The target is a nucleotidyltransferase family protein from Zobellella, and the sequence used here may be one domain of it. The site is a helical stretch with adjoining loop and strand residues, offering a mix of charged and hydrophobic side chains.

Target sequence: MIEWSLSERELVLSLLRRHLPPEIRVSVFGSRTKAGKSRPYSDLDLLLTGPDKIPRALLFQLEEAFEQSTLPYRVDIVDAHRISPSFLAAILEDGTELDWRATA

The binder is a nanobody, with residues numbered sequentially along the chain rather than by an antibody scheme.

Starting nanobody: QVQLVESGGGLVQPGGSLRLSCAASGFDLSDYDVNWYRQVPGQGLEWVTSIESDGDTYYADSVKGRFTVSRDNPKSTVSLQMNSLKPEDTGVYYCMAFQYPREPDKHWGQGTQVTVSS

Here is the predicted structure of the unmutated complex.
């Protein structure tokens, strides 16, 4: 279970739907996926997985959208195709996939 | 002074070709990603293509197979070859350079008009 409020969840999902092509999968990882491990303002860590590398222009546009939003914490975005295989494996062990294309 | 300047726009018939250029001065383009956007009336600013500092290229679905982006780092230029142009490609084309993820600073050109009309 991801540690965020309902309003935070809806905001994140709305920004993902606005900015991402539908073929990209999104997972949350890091402290917000582990019970009792996050602080109220801990970063939200997202892993994005497309068929190939995601253009950095798109990653930057999404990061700007989060930064300009009312979210009270930073969102760190990681492209599965731009990190080492060992780091990716570590993320996938503890990550939680979002069904971000579904309307709430 | 840091500048990007676009050139090569003009009027062309459907099916025609244009080659846009984006020239940088006052900074070293080789460490930058360079992106082309277009402002299409009624749709706002649309991403068209990117060429990243390592040379990898990416294209919007609407232009794949018709447009080719390339870079010439010694000349501090990026070129956009546009073939098989359609009326919906009409717009003001901007280049933008940035360093991902370190610097939020974006360098924008002033734009060049592309008009595809019979």
């Amino acid at each position: 279970m991801i540690e965020w409020s309902l309003s935070e969840r809806e905001l994140v999902l709305s920004l993902l739907r606005r900015h991402l092509p539908p073929e990209i999968r999104v997972s949350v990882f890091g402290s917000r996926t582990k019970a009792g491990k996050s602080r109220p303002y801990s970063d939200l860590d997202l892993l994005l997985t497309g068929p190939d590398k995601i253009p950095r222009a798109l990653l930057f546009q999404l990061e700007e959208a989060f930064e300009q939003s009312t979210l009270p914490y930073r969102v760190d975005i990681v492209d599965a195709h731009r990190i080492s295989p060992s780091f990716l494996a570590a993320i996938l062990e503890d990550g939680t996939e979002l069904d971000w294309r579904a309307t709430a | 002074q840091v500048q990007l300047v676009e050139s090569g726009g003009g009027l062309v018939q459907p099916g025609g070709s244009l080659r846009l250029s984006c020239a940088a001065s006052g900074f070293d383009l080789s460490d930058y990603d360079v992106n082309w956007y277009r402002q299409v009336p009624g749709q706002g600013l649309e991403w068209v293509t990117s060429i990243e500092s390592d040379g990898d290229t990416y294209y919007a679905d609407s232009v794949k197979g018709r447009f080719t982006v390339s870079r010439d780092n010694p000349k501090s230029t990026v070129s956009l070859q546009m073939n098989s142009l359609k009326p919906e490609d009409t717009g003001v084309y901007y280049c933008m350079a940035f360093q991902y993820p370190r610097e939020p600073d974006k360098h924008w050109g002033q734009g060049t008009q592309v008009t595809v009309s019979s």

At the start, the nanobody's CDR1 and CDR2 loops face the target's K53, P55, R56 and R82, while CDR3 lies along the helix from R56 to E64. All structures and binding effects below are computed, not measured in a laboratory. Each trial alters the best design so far, called the current lead, and swaps always refer to nanobody residues.

## Trial 1: S53→Y and Y100→P

Swapping S53→Y in CDR2 and Y100→P in CDR3 is predicted to be strongly deleterious. In the current lead, S53 hydrogen-bonds to the target's R56, while Y100 rests against its R56, L59, F60 and E63 and hydrogen-bonds to E63. The variant cannot be placed reliably on the target. Proline lacks tyrosine's reach, and a ring at 53 may crowd R56, so either swap could be responsible.

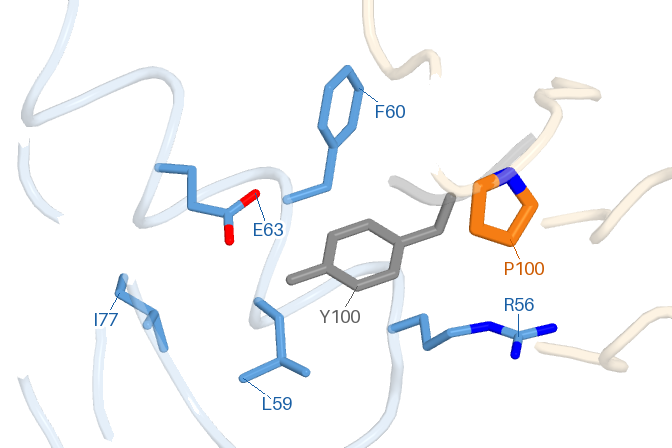
Y100→P overlaid on the earlier pose near target R56, L59, F60 and E63, with the old side chain gray, the new one orange and target residues blue. Dashes in these pictures mark polar contacts in a single prediction; the text follows the consensus of the predictions, so the two can differ.

## Trial 2: D33→S and D54→Y

Together, D33→S in CDR1 and D54→Y in CDR2 are expected to hurt binding badly. D33 forms a salt bridge with the target's R56, whereas D54 has no consistent partner. No dependable binding mode emerges afterward. Losing the bridge is the simplest explanation, although both swaps remove negative charge facing a basic patch.

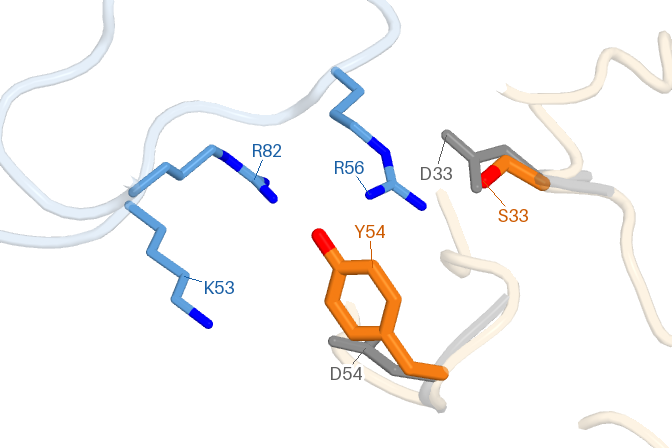
D33→S and D54→Y overlaid on the earlier pose beside target K53, R56 and R82.

## Trial 3: Y58→T and F98→Y

With Y58→T in CDR2 and F98→Y in CDR3, the nanobody is a far poorer predicted binder. Y58 lies against the target's K53 and P55 and hydrogen-bonds to R82, and F98 sits on its R56, A57 and F60. The variant's placement is uncertain. Threonine may cover too little of the loop, or the added hydroxyl at 98 may fit poorly on a largely nonpolar surface.

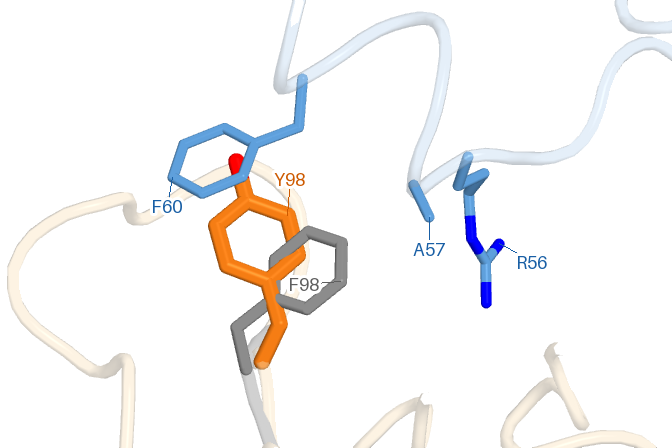
F98→Y superimposed on the earlier pose at target R56, A57 and F60.

## Trial 4: D56→Y

The single CDR2 swap D56→Y is computed to be unfavorable. It removes a salt bridge to the target's K53, and the complex is no longer modelled with confidence. In this background, the ring apparently does not make up for the charge pair.

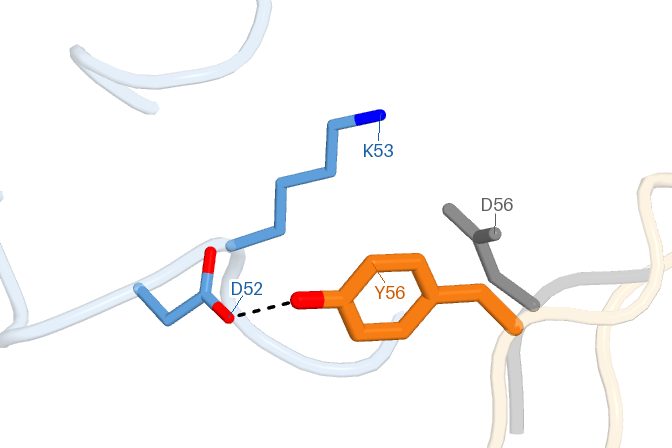
D56→Y beside target D52 and K53.

## Trial 5: D33→E and Y58→W

Combining D33→E with Y58→W is expected to hurt considerably. The current lead uses D33 to pair with the target's R56 and Y58 to engage its K53, P55 and R82, but the variant has no convincing fit. Both swaps keep the chemical class while adding size, which hints that at least one position has little room to spare.

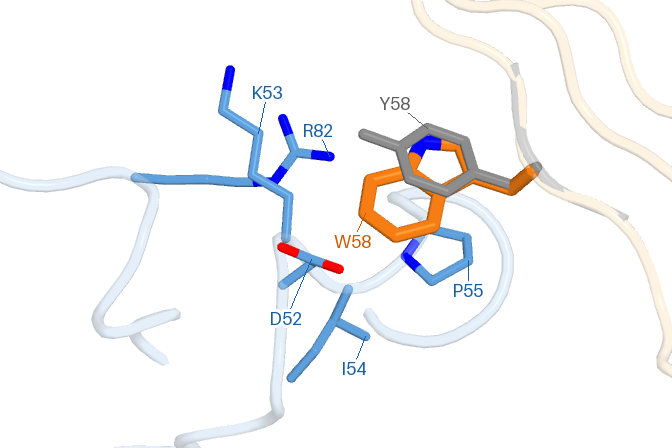
Y58→W overlaid on the earlier pose near target K53, I54, P55 and R82.

## Trial 6: D56→Y and F98→L

Pairing D56→Y with F98→L is predicted to be beneficial, and this variant becomes the current lead. In place of the salt bridge, Y56 leans on the target's K53 and hydrogen-bonds to its D52. L98 touches the same target residues as phenylalanine did: R56, A57 and F60.

The neighbors adjust too. The nanobody's E52 gains a salt bridge to target K53 but loses its packing and backbone hydrogen bond with R56. Its Y58 reaches target I54, and framework W47 leaves target P55.

Since D56→Y alone was predicted to hurt, leucine makes the difference in this background, perhaps because a smaller, more flexible side chain lets the nanobody seat differently. F98→L is not tested by itself.

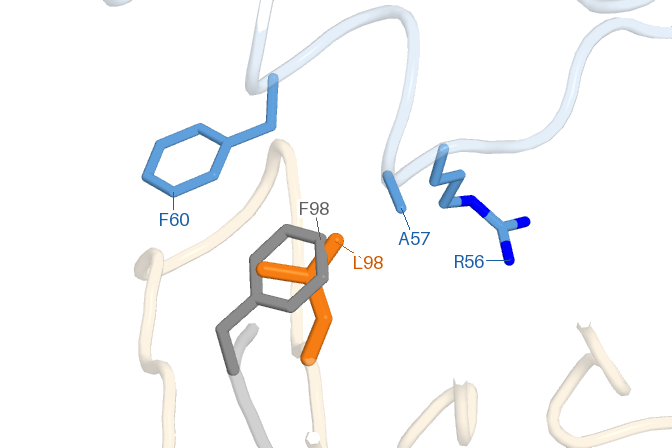
F98→L against target R56, A57 and F60.

## Trial 7: S50→A and Y100→Q

The swaps S50→A in CDR2 and Y100→Q are computed to be highly unfavorable. S50 only grazes the target's P55. Y100 now covers target L59, F60 and E63, with a hydrogen bond to E63 and a backbone hydrogen bond involving R56. The variant lacks a trustworthy pose. Losing the broad aromatic face is the likelier cause, though S50→A is not ruled out.

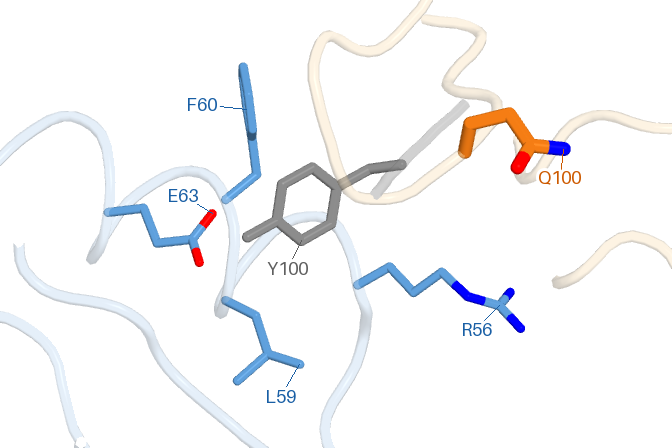
Y100→Q near target R56, L59, F60 and E63.

## Trial 8: E52→Y

On its own, E52→Y in CDR2 yields a much poorer predicted binder. The glutamate forms salt bridges with the target's K53, R56 and R82, and with tyrosine there the model settles on no clear arrangement. A bulky, neutral ring probably cannot replace a carboxylate amid this much positive charge.

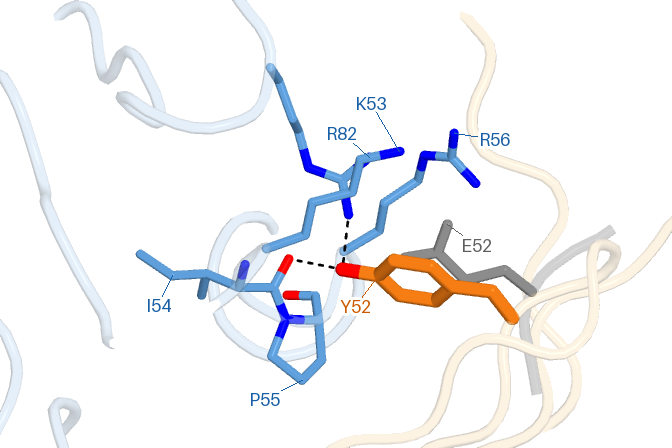
E52→Y among target K53, P55, R56 and R82.

## Trial 9: D33→P

D33→P is predicted to be severely deleterious. The aspartate both nestles against the target's R56 and pairs with its charge, while the proline variant cannot be positioned with any certainty. The swap isolates position 33, although the cause could be lost charge, a distorted CDR1 backbone or both.

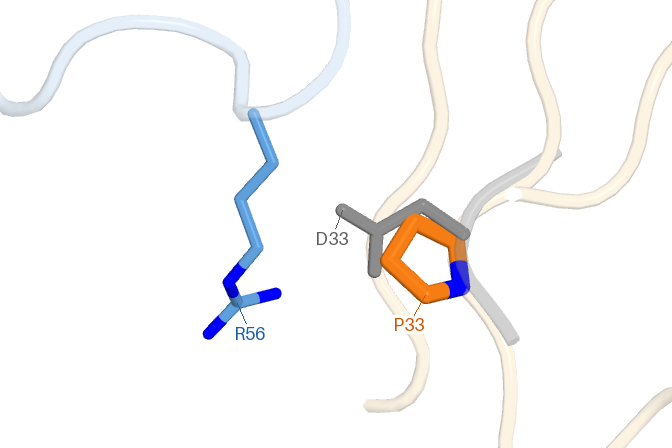
D33→P laid onto the earlier pose next to target R56.

## Trial 10: D54→N and Y100→H

Making D54→N and Y100→H together is expected to hurt a great deal. In the current lead, D54 has a salt bridge to the target's K53, and Y100 spans the helix from R56 to E63. No reliable complex results. Asparagine removes the charge, and histidine's smaller, more polar ring may cover target L59 and F60 less well.

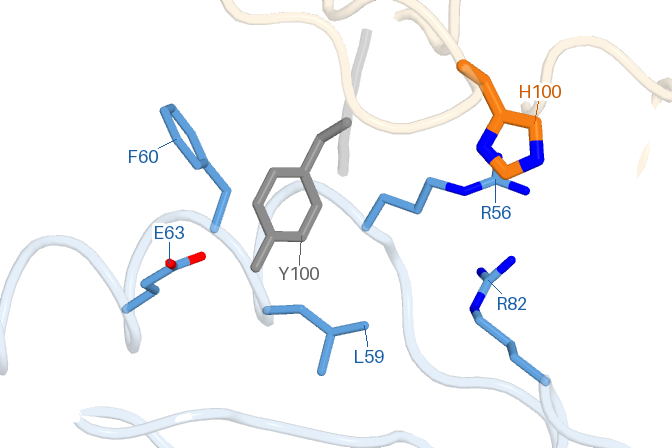
Y100→H overlaid on the earlier pose near target R56, L59, F60 and E63.

## Trial 11: Y58→R and Y100→G

The combination of Y58→R and Y100→G is a far poorer predicted binder. It strips one ring from the target's K53, I54 and P55 and another from its L59, F60 and E63, leaving the pose in doubt. Glycine has no side chain to fill the gap, and arginine may be repelled by target K53 and R82.

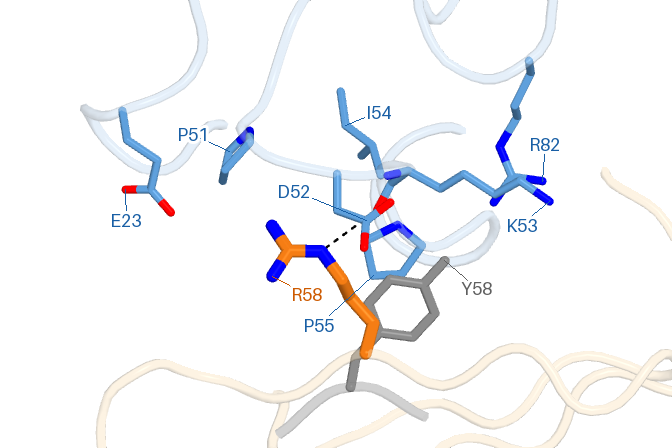
Y58→R near target K53, I54, P55 and R82.

## Trial 12: D33→E and E52→V

D33→E with E52→V is computed to be very unfavorable. Both original acids pair with the target's R56, and E52 also reaches its K53 and R82. The variant finds no credible fit. Valine's lack of charge could explain this, so the trial says little about glutamate at 33 alone.

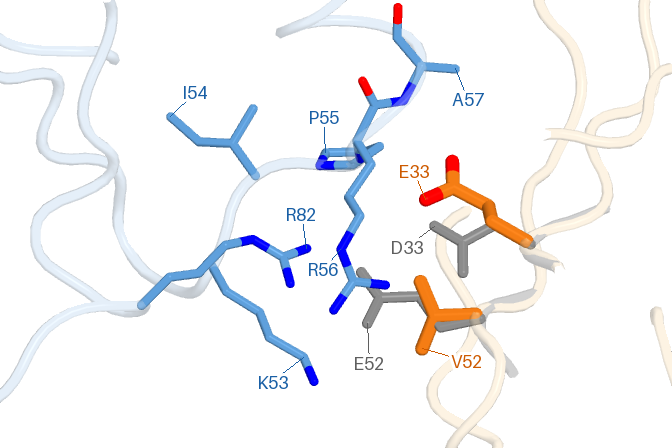
E52→V and D33→E overlaid on the earlier pose around target K53, R56 and R82.

## Trial 13: D33→A and Y58→R

Swapping D33→A and Y58→R is predicted to be markedly deleterious. The first removes a salt bridge to the target's R56, and the second replaces the ring on its K53, I54 and P55 with a positive group. The binding mode becomes uncertain, plausibly because both swaps worsen the charge match.

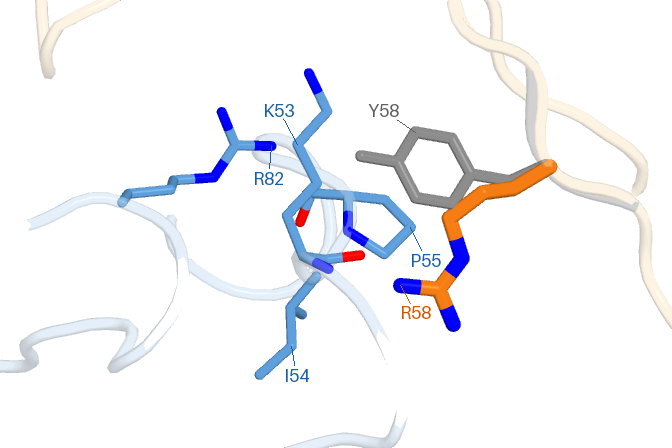
Y58→R superimposed on the earlier pose beside target K53, I54, P55 and R82.

## Trial 14: Y56→D and P104→Q

Reverting Y56→D while adding P104→Q in CDR3 is expected to hurt. Y56 engaged the target's D52 and K53, but the aspartate only brushes K53 and does not recover its salt bridge. P104 had a faint contact with target F60, which glutamine does not keep.

The nanobody's W47 returns to target P55, and its E52 regains close contact with R56. However, E52 loses target K53, and Y58 loses both K53 and I54. This suggests that tyrosine at 56 helps hold the target's loop, though the lost proline may also matter.

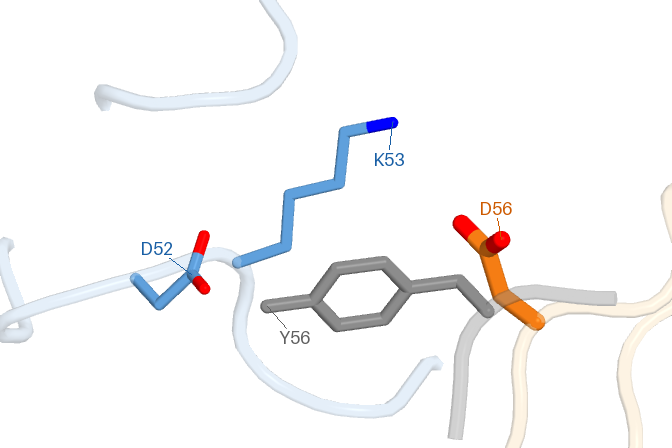
Y56→D beside target D52 and K53.

## Trial 15: Y58→F

Y58→F gives a better predicted binder and becomes the current lead. Without the hydroxyl, the hydrogen bond to the target's R82 disappears, but the ring stays on its K53, I54 and P55. The nanobody's W47 regains target P55, and E52 again packs against R56 and hydrogen-bonds to its backbone. In exchange, E52 gives up target K53 and L98 leaves R56.

The ring thus seems to matter more than the hydroxyl, whose removal may let the neighbors settle more snugly.

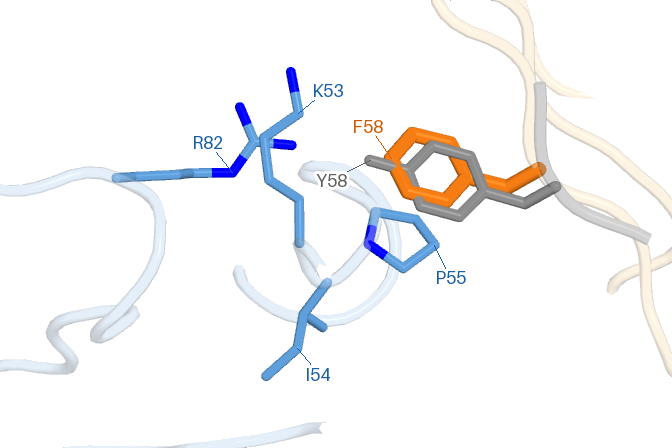
Y58→F against target K53, I54 and P55, with R82 nearby.

## Trial 16: S53→T and K106→S

S53→T together with K106→S in CDR3 is expected to help, and both are kept. Residue 53 makes only glancing contact with the target's R56 before and after. K106 lay on target F60 and formed a salt bridge with E64, whereas serine merely skims F60. Elsewhere, the nanobody's D54 regains its salt bridge to target K53. The contacts at the swapped positions do not explain the gain, and neither swap can be credited alone.

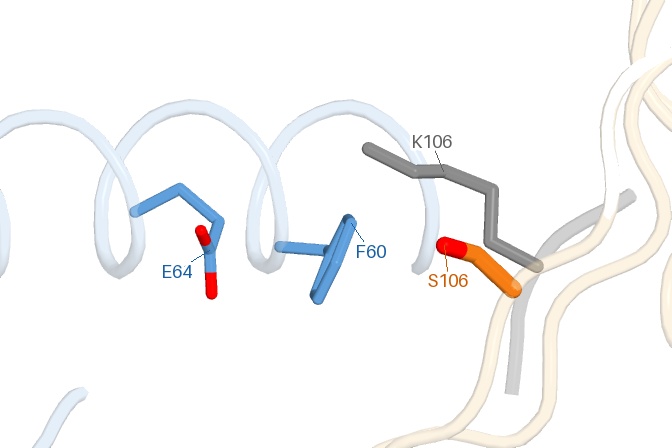
K106→S near target F60 and E64.

## What the target wants

The best design overall comes from trial 16 and carries S53→T, D56→Y, Y58→F, F98→L and K106→S. It is a far better predicted binder than the start, with a confidently modelled interface.

Final nanobody: QVQLVESGGGLVQPGGSLRLSCAASGFDLSDYDVNWYRQVPGQGLEWVTSIETDGYTFYADSVKGRFTVSRDNPKSTVSLQMNSLKPEDTGVYYCMALQYPREPDSHWGQGTQVTVSS

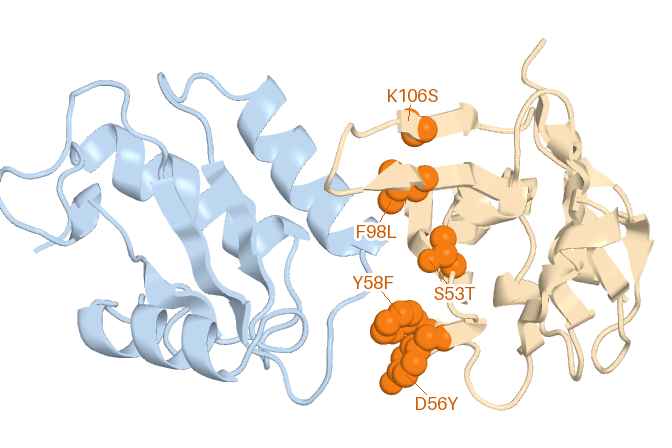
The final complex, with the target pale blue, the nanobody pale orange and side chains that differ from the start as orange spheres.

The predictions favor acids facing the target's basic patch. The nanobody's D33 and E52 both pair with target R56, E52 also pairs with R82, and D54 meets K53. Single swaps support the importance of positions 33 and 52 most directly.

Around these charges, they favor well-sized hydrophobic side chains. Phenylalanine at 58 covers the target's K53, I54 and P55, and tyrosine at 56 suits K53 when accompanied by leucine at 98, which rests on target A57 and F60. Tyrosine at 100 spans target R56, L59, F60 and E63. Every variant replacing it is a much poorer predicted binder, although each carries a second swap. The nanobody's N35, Y37 and W47 complete the interface, touching target A57, Q61, and P55 with L58, respectively.

The predictions argue against removing the acids at 33 and 52, losing the rings at 58 and 100, or bringing positive charge toward the basic patch. Not every polar contact needs saving, since the best predicted binder does without the original salt bridges from nanobody positions 56 and 106 and the hydrogen bond from 58.